# Antibody Fv replacements against FliL

Target, the flagellar protein FliL from Vibrionales (possibly one domain of it): MYKRYISTLIFALSLFASNLSLAEDKPAESQLAYFTLEPDLTTNFHTNGKKLGYIKVRIDIMVMNPQDLAIVEHHQPLIRDAVIELLGKQSEDTIKSLSGREDLRKTLVHKINEILLPETGKTVIADLLFTKYLYQ

Starting Fv, heavy-chain and light-chain variable domains: VH: QITLKESGPTLVKPTQTLTLTCTVSGFSLTDYYMHWIRQPPGKALEWLGVIWHIGGASYNAAFMSRLTITKDNSKNQVVLTMNNMDPVDTATYYCARGLTPLGLFLYWGQGTLVTVSS VL: DIQMTQSPSSLSASVGDRVTITCKASQDIDIDLAWYQQKPGKAPKLLIYDASNRETGVPDRFSGSGYGTDFTFTISSLQPEDIATYFCQQIFQRPPTFGQGTKLEIK

Co-folded model of the target and the binder:
Amino acid sequence: MYKRYISTLIFALSLFASNLSLAEDKPAESQLAYFTLEPDLTTNFHTNGKKLGYIKVRIDIMVMNPQDLAIVEHHQPLIRDAVIELLGKQSEDTIKSLSGREDLRKTLVHKINEILLPETGKTVIADLLFTKYLYQ
Amino acid sequence: QITLKESGPTLVKPTQTLTLTCTVSGFSLTDYYMHWIRQPPGKALEWLGVIWHIGGASYNAAFMSRLTITKDNSKNQVVLTMNNMDPVDTATYYCARGLTPLGLFLYWGQGTLVTVSS
Amino acid sequence: DIQMTQSPSSLSASVGDRVTITCKASQDIDIDLAWYQQKPGKAPKLLIYDASNRETGVPDRFSGSGYGTDFTFTISSLQPEDIATYFCQQIFQRPPTFGQGTKLEIK
Repeated sequence: MYKRYISTLIFALSLFASNLSLAEDKPAESQLAYFTLEPDLTTNFHTNGKKLGYIKVRIDIMVMNPQDLAIVEHHQPLIRDAVIELLGKQSEDTIKSLSGREDLRKTLVHKINEILLPETGKTVIADLLFTKYLYQ
Repeated sequence: QITLKESGPTLVKPTQTLTLTCTVSGFSLTDYYMHWIRQPPGKALEWLGVIWHIGGASYNAAFMSRLTITKDNSKNQVVLTMNNMDPVDTATYYCARGLTPLGLFLYWGQGTLVTVSS
Repeated sequence: DIQMTQSPSSLSASVGDRVTITCKASQDIDIDLAWYQQKPGKAPKLLIYDASNRETGVPDRFSGSGYGTDFTFTISSLQPEDIATYFCQQIFQRPPTFGQGTKLEIK
């Protein structure tokens, strides 16, 4: 013995006012999260022929998804090595200019994502910011 | 050569919506932070907000309820929209390229004076 | 919001004089301070970042110092082309905020 329920489902299709709100073309608030590399990174760079230069940086790693903070934390040694390696190859002129700092930032983001892609299967780093940048 | 140029109306009536466009050349909007800053006559500069290279935006909380920043990467344009304009919003409006989401503005537009009056 | 209090609000000096402008933050901002020059009718120009670093192409007579809450901008020997308004900016936290400016005039 079984009962068959024949029910007419009337789905009230509610039009969300959100479609009209989307016509305002306002981007969503940023969902970005930051991971600060600690301790600060210190390394040398080549000067224009006299003594080795010294640079100390503090770095915030920005990720698109807060879930990816754990990936950044886990791969900190790879990220630190990439930063130290790139800074050590730079000329004094690049280290000491703001446009050079912009180029370093862009280069590090690309390099770190390239290193992490085989390990993680995705692009993780949205940006890298120098929050301290001291040289002598 | 890097250039930024603001364009839009120079006179707006109270309660109207201001739309300003920053047209850039010499770089890609997919690589840099773009900011809007204003300067009321005889007063300090005020930061309005930033749009990231990846498309997200942040705003000064004081303007957040009536401010929208958008961009079109293919047209090299960053757009400021500010609703419900008031005479106190009379200012020179600048777009600028920033090193970070917070500042260090190496490159600025020439600025455009927007007057809000009846 | 972090308030940036700048002094003096205006200054008149002779060519060759040492000029000093101060900027005080309402809280510790480490070294996250920049100085800008704005000449009449022109967009601002970045001179100093990270409290003490001169941007490329900025003359040696311009310098900055300080950390925490107290910052100083100095022109060691004033030149006629230095007529401008000078202002500081903190970039320590959102929103970044600016000093009211110091209008520099030459006698």

The site combines a helical patch on FliL (Leu98, Arg101, Glu102, Lys106) with a strand (Ala126, Asp127, Leu129) and loop residues Leu32 and Met64. In the starting design, CDR-H1 and CDR-H3 touch both helix and strand, CDR-H2 covers the strand and loop residues, and the light chain meets target Leu98 and Arg101.

Residues are numbered sequentially along each chain, not by an antibody scheme. All structures and effects here are computed predictions, and none has been checked by experiment. Each mutant is built on the working design, meaning the best one so far, and compared with it.

## Mutants

1. Light-chain Glu55Ala shortens a CDR-L2 residue that only grazes target Leu98. If this replacement were made, binding would probably be severely compromised, so the starting Fv remains the working design. The mutant cannot be placed on FliL with confidence. So faint a contact does not explain so large a loss, although alanine may be too small to support this edge of the interface.

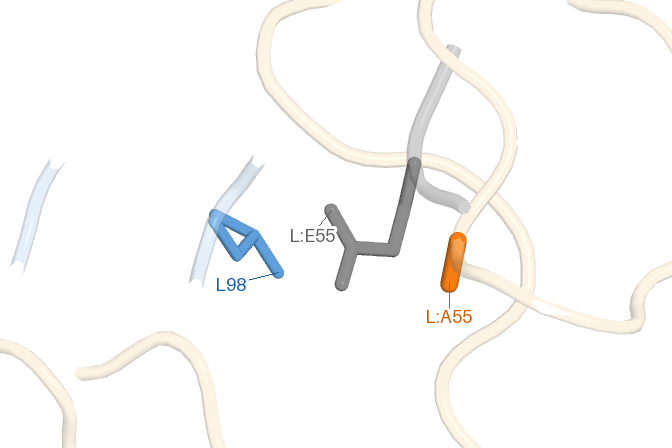
Light-chain Glu55Ala beside target Leu98, with the old side chain in gray, the new one in orange and the target in blue. Throughout, dashed lines are the polar contacts of just the one model drawn; the description keeps to bonds found in a majority of the models.

2. Heavy-chain Tyr32Glu + Leu106Tyr changes a CDR-H1 ring lying against target Glu102 and Lys106, and a CDR-H3 leucine touching target Leu98. When the pair is introduced into the working design, predicted binding is weakened, and neither replacement is kept. No reliable binding arrangement emerges. A new carboxylate near target Glu102 could be repelled, or the larger tyrosine could crowd Leu98, but the two effects cannot be separated.

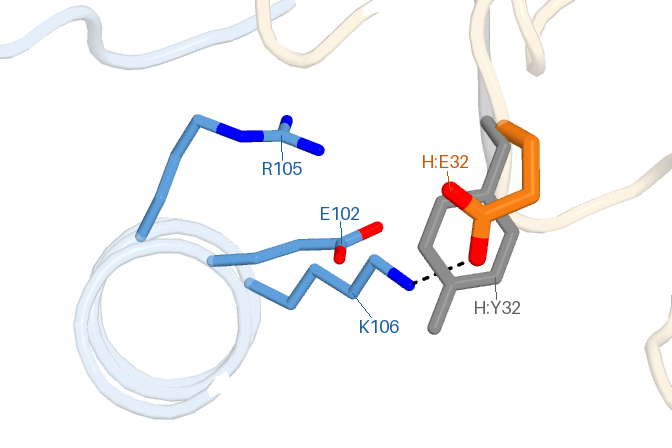
Heavy-chain Tyr32Glu with target Glu102, Arg105 and Lys106.

3. Heavy-chain Ile54Leu + Gly98Tyr alters a CDR-H2 residue resting on target Leu32 and Met64, and a CDR-H3 glycine that just reaches target Glu102. The pair is expected to weaken binding greatly and is dropped. The modelled complex is too uncertain to show new contacts. A ring in place of glycine plausibly distorts CDR-H3, though the altered branching at position 54 may also contribute.

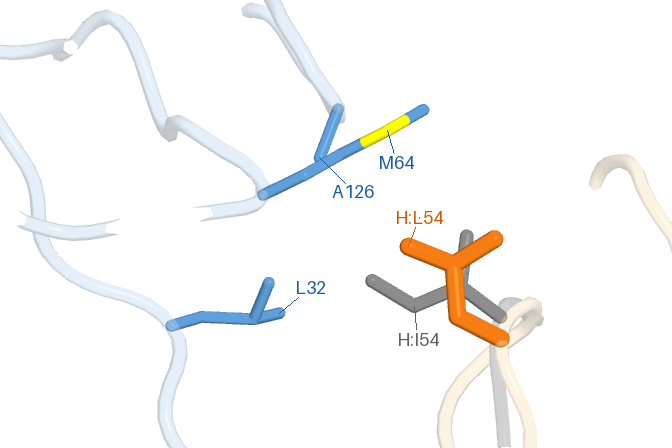
Heavy-chain Ile54Leu with target Leu32, Met64 and Ala126.

4. Heavy-chain Tyr59Gln + light-chain Glu55Ala replaces two residues with marginal contacts, the CDR-H2 tyrosine near target Glu29 and the glutamate near target Leu98. This mutant shows much poorer predicted binding and is set aside. It has no dependable placement on the target. Glu55Ala is already very damaging alone, so little can be learned about Tyr59Gln.

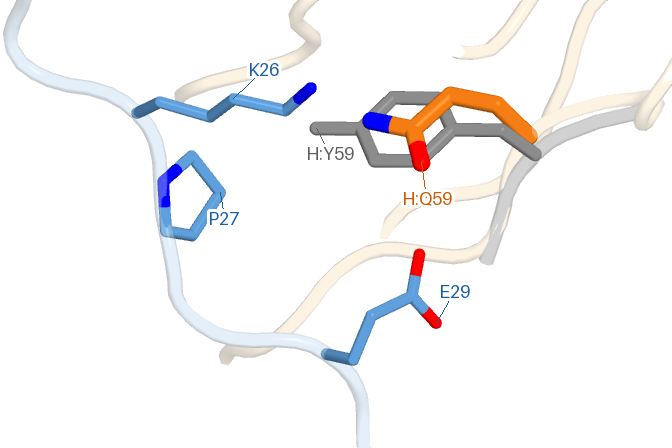
Heavy-chain Tyr59Gln, laid onto the earlier design's pose, with target Lys26, Pro27 and Glu29.

5. Light-chain Tyr49Thr removes a framework ring that sits against target Leu98 and Arg101. Compared with the working design, it produces tighter predicted binding and is carried forward. Threonine still touches Leu98, the Fv shifts, and light-chain Asn53 gains a hydrogen bond to the backbone of target Tyr133. The benefit may come from this resettling in the present sequence, more than from a general preference for threonine.

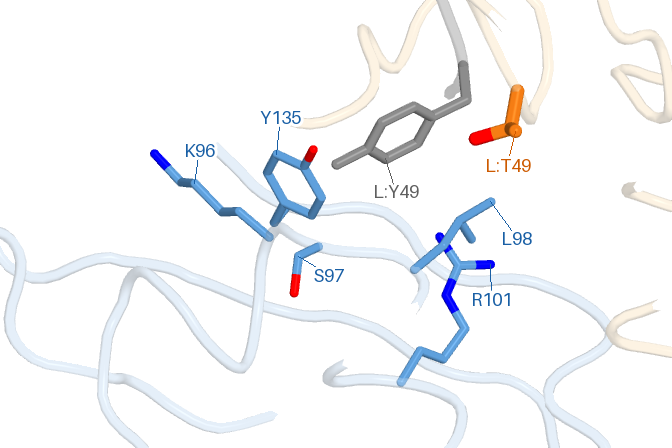
Light-chain Tyr49Thr with target Lys96, Ser97, Leu98, Arg101 and Tyr135.

6. Heavy-chain Leu104Ile + light-chain Asp30Ile changes a CDR-H3 leucine that now lacks a stable target contact, and a CDR-L1 aspartate that touches target Met1 and forms a salt bridge with target Lys132. If both were made, binding would probably be badly compromised, so the working design stands. No trustworthy complex results. Trading a charge pair for an exposed hydrophobic group is a plausible cause, but neither replacement is examined alone.

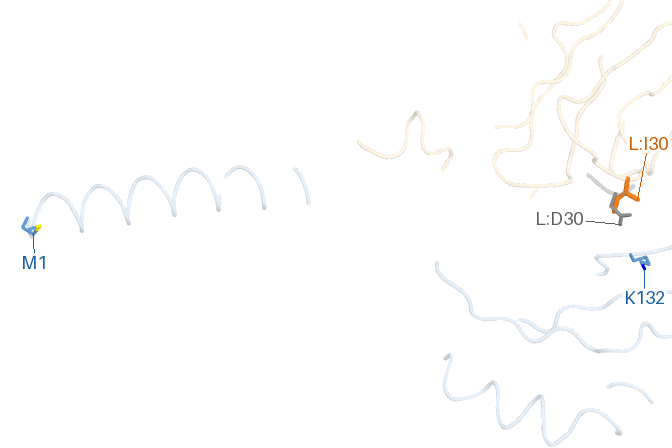
Light-chain Asp30Ile with target Met1 and Lys132.

7. Light-chain Ile31Asn puts an amide in place of a CDR-L1 side chain packed against target Leu134. When it is introduced, modelled binding is left essentially unchanged, and the working design stays as it is. The Fv moves, and asparagine only brushes Leu134. That hydrophobic contact appears to contribute little.

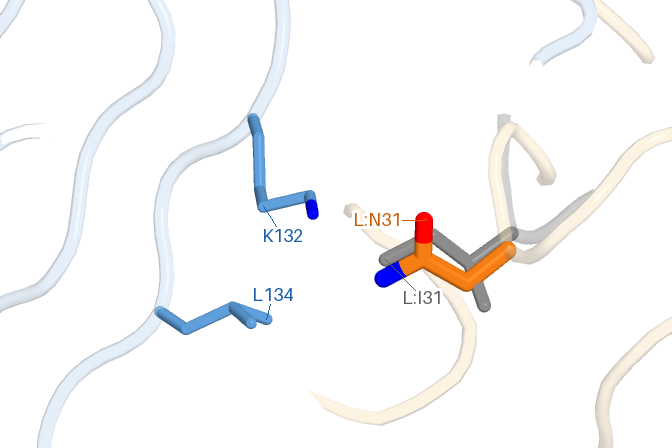
Light-chain Ile31Asn with target Lys132 and Leu134.

8. Heavy-chain Tyr32His + light-chain Glu55Tyr changes two residues facing the helix. The tyrosine lies against target Glu102 and Lys106 and hydrogen-bonds to the latter, while the glutamate now contacts target Leu98 and hydrogen-bonds to its backbone. The pair is expected to leave binding about as is, and is not adopted. Histidine keeps the packing and hydrogen-bonds to both Glu102 and Lys106. The new tyrosine spreads over target Lys96, Ser97, Leu98, Tyr133 and Tyr135 and hydrogen-bonds to Arg101. As the Fv shifts, the light chain gains further packing along target Lys132 to Leu134, but heavy-chain Asp31 loses its salt bridge to target Lys106. The gains and losses may cancel.

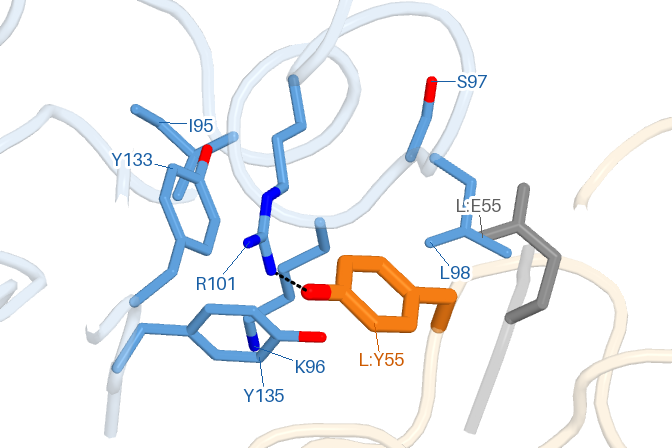
Light-chain Glu55Tyr with target Lys96, Ser97, Leu98, Arg101, Tyr133 and Tyr135.

9. Heavy-chain Leu99Val + light-chain Ile31Asn shortens a CDR-H3 residue lying against target Arg101 and Glu102, and again replaces the isoleucine on target Leu134. The mutant shows better predicted binding and becomes the working design. Valine meets target Leu98 and Glu102, while asparagine scarcely reaches Leu134. In the adjusted complex, heavy-chain Tyr33 gains packing against target Arg105, and heavy-chain His53 hydrogen-bonds to target Asp127 instead of the Ala126 backbone. Since Ile31Asn alone is neutral, valine probably supplies the gain, perhaps by fitting more compactly against the helix.

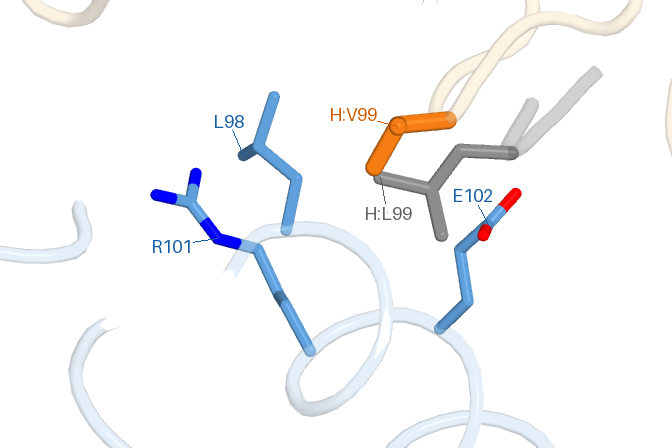
Heavy-chain Leu99Val with target Leu98, Arg101 and Glu102.

10. Heavy-chain Trp52Phe + light-chain Glu55Gln shrinks a CDR-H2 ring now resting on target Met62, and neutralizes the glutamate that touches target Leu98 and bonds to its backbone. Compared with the working design, the pair produces looser computed binding and is discarded. The Fv shifts and both packing contacts survive, but glutamine lacks the backbone hydrogen bond. Losing it without new contacts in return may be the cost, although the smaller ring could also matter.

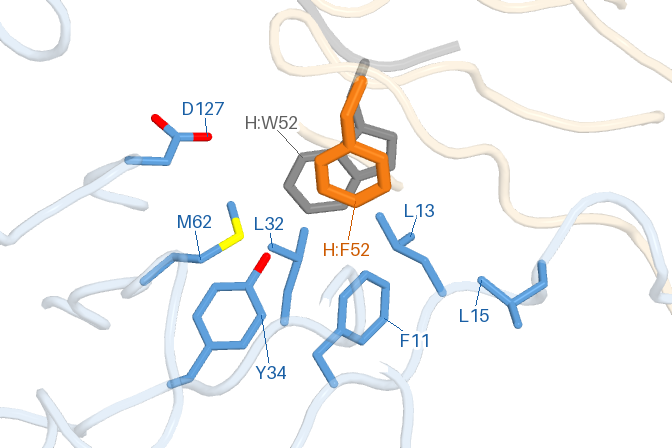
Heavy-chain Trp52Phe with nearby target residues, including Leu32, Tyr34, Met62 and Asp127.

11. Heavy-chain Leu104Ile + light-chain Thr49Tyr reshapes a leucine that only skims target Leu98 and Arg101, and restores the original tyrosine where threonine touches Leu98. When the pair is introduced, predicted binding is improved, and both replacements are kept. Isoleucine and tyrosine each sit against Leu98 in a shifted complex, while light-chain Glu55 loses its packing there. Neither can be credited alone. Because removing this tyrosine helps in mutant 5, its value may depend on the surrounding CDR-H3 side chains.

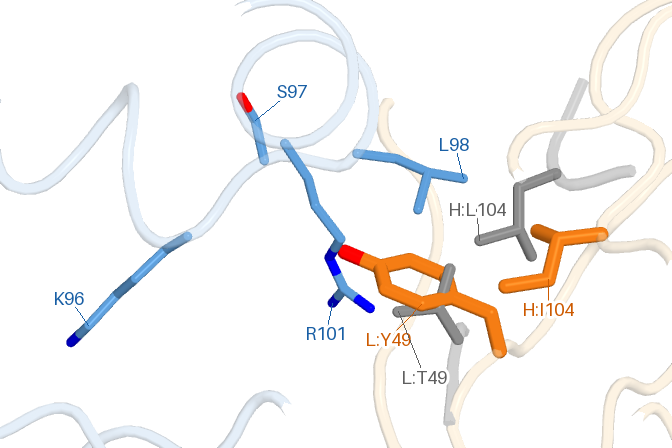
Light-chain Thr49Tyr and heavy-chain Leu104Ile with target Lys96, Ser97, Leu98 and Arg101.

12. Heavy-chain Asp31Glu + Pro101Val lengthens a CDR-H1 residue that touches target Lys106 and makes a backbone hydrogen bond to target Arg105, and replaces a CDR-H3 proline lying on target Leu129. If these were made, binding would probably be almost untouched, so neither is retained. The old contacts persist as the Fv moves. Glutamate adds a salt bridge to Lys106, and light-chain Asp50 gains a hydrogen bond to target Tyr135. These polar gains may barely repay the cost of shedding water, or losing proline's rigidity may offset them.

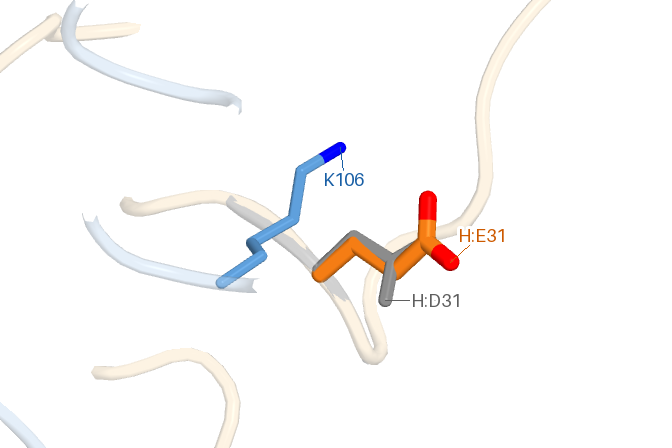
Heavy-chain Asp31Glu beside target Lys106, with the old binder laid onto the new pose.

13. Heavy-chain Trp52Leu + light-chain Arg94Lys replaces the ring on target Met62 and a CDR-L3 arginine that forms a salt bridge with target Glu29. The pair is expected to leave binding much the same and is not taken up. Leucine still contacts Met62, lysine touches target Leu9 instead of pairing with Glu29, and heavy-chain His53 loses its hydrogen bond to target Asp127. This suggests that neither the ring nor those polar links are essential, though compensation is possible.

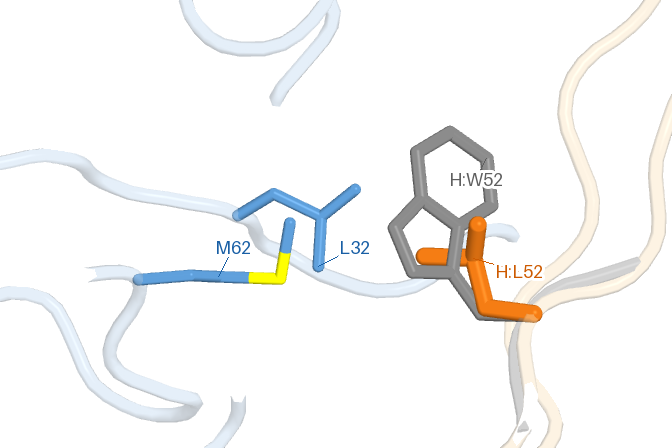
Heavy-chain Trp52Leu beside target Leu32 and Met62, with the old binder laid onto the new pose.

14. Heavy-chain Tyr33Leu + light-chain Tyr49Ile removes a CDR-H1 tyrosine that lies against target Arg105 and hydrogen-bonds to target Asp127, along with the framework ring on target Leu98. Compared with the working design, it produces far looser predicted binding and is rejected. Isoleucine keeps the Leu98 contact, but leucine finds no lasting partner. The displaced Fv gains contacts from heavy-chain Ile54 to target Ala126 and heavy-chain Met64 to target Glu29, plus a salt bridge from light-chain Asp32 to target Lys132. Position 49 accepts a smaller residue in mutant 5, so losing Tyr33's link between helix and strand is the likelier cause, though it is not isolated.

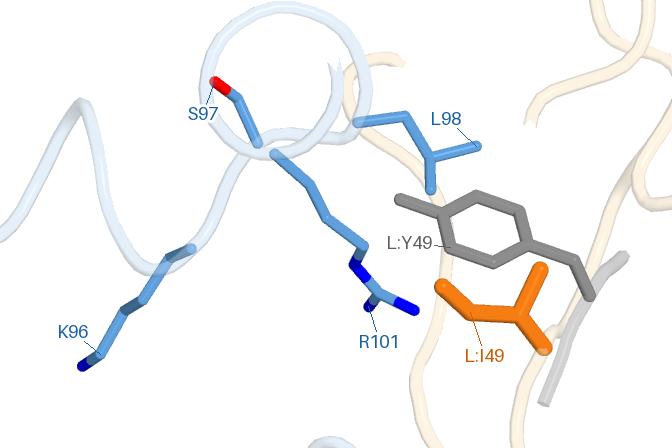
Light-chain Tyr49Ile with target Lys96, Ser97, Leu98 and Arg101.

## Resulting design

The best design overall is mutant 11: VH: QITLKESGPTLVKPTQTLTLTCTVSGFSLTDYYMHWIRQPPGKALEWLGVIWHIGGASYNAAFMSRLTITKDNSKNQVVLTMNNMDPVDTATYYCARGVTPLGIFLYWGQGTLVTVSS VL: DIQMTQSPSSLSASVGDRVTITCKASQDIDNDLAWYQQKPGKAPKLLIYDASNRETGVPDRFSGSGYGTDFTFTISSLQPEDIATYFCQQIFQRPPTFGQGTKLEIK

It differs from the start by heavy-chain Leu99Val + heavy-chain Leu104Ile + light-chain Ile31Asn, with light-chain Tyr49 restored. Its interface is modelled with confidence, and its predicted binding is far better than that of the starting Fv.

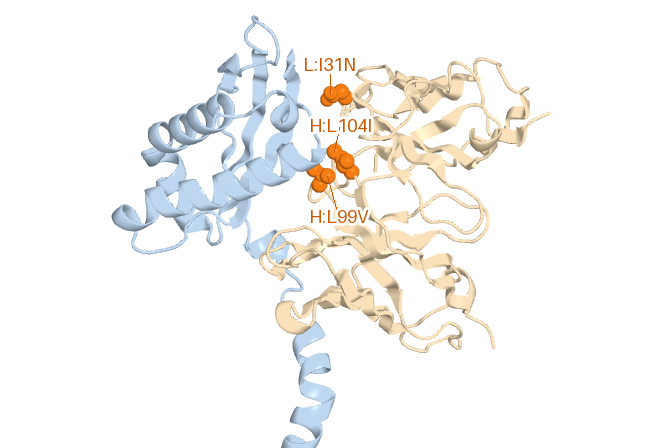
The whole final complex, with FliL in pale blue, the Fv in pale orange and the side chains that differ from the start as orange spheres.

## What FliL wants from a binder

The predictions favor close hydrophobic packing around target Leu98, supplied by the beta-branched heavy-chain Val99 and Ile104 together with light-chain Tyr49. Complementary charges flank this patch, with heavy-chain Arg97 facing target Glu102 and light-chain Asp50 facing target Arg101, although neither is varied here.

They also favor rings that can hydrogen-bond in CDR-H1. Heavy-chain Tyr32, or possibly histidine, suits target Glu102 and Lys106, while heavy-chain Tyr33 spans target Arg105 and Asp127. Hydrophobic residues at heavy-chain positions 52 and 54 cover target Met62, Leu32 and Met64. Light-chain position 31 and heavy-chain positions 31 and 101 appear more tolerant.

The clearest thing to avoid is alanine at light-chain position 55. Paired replacements also argue, less directly, against an acid at heavy-chain 32, leucine at heavy-chain 33, bulk at heavy-chain Gly98 and a hydrophobic residue in place of light-chain Asp30. Added contacts alone do not ensure better predicted binding, and the mutants that improve it all adjust the fit around target Leu98.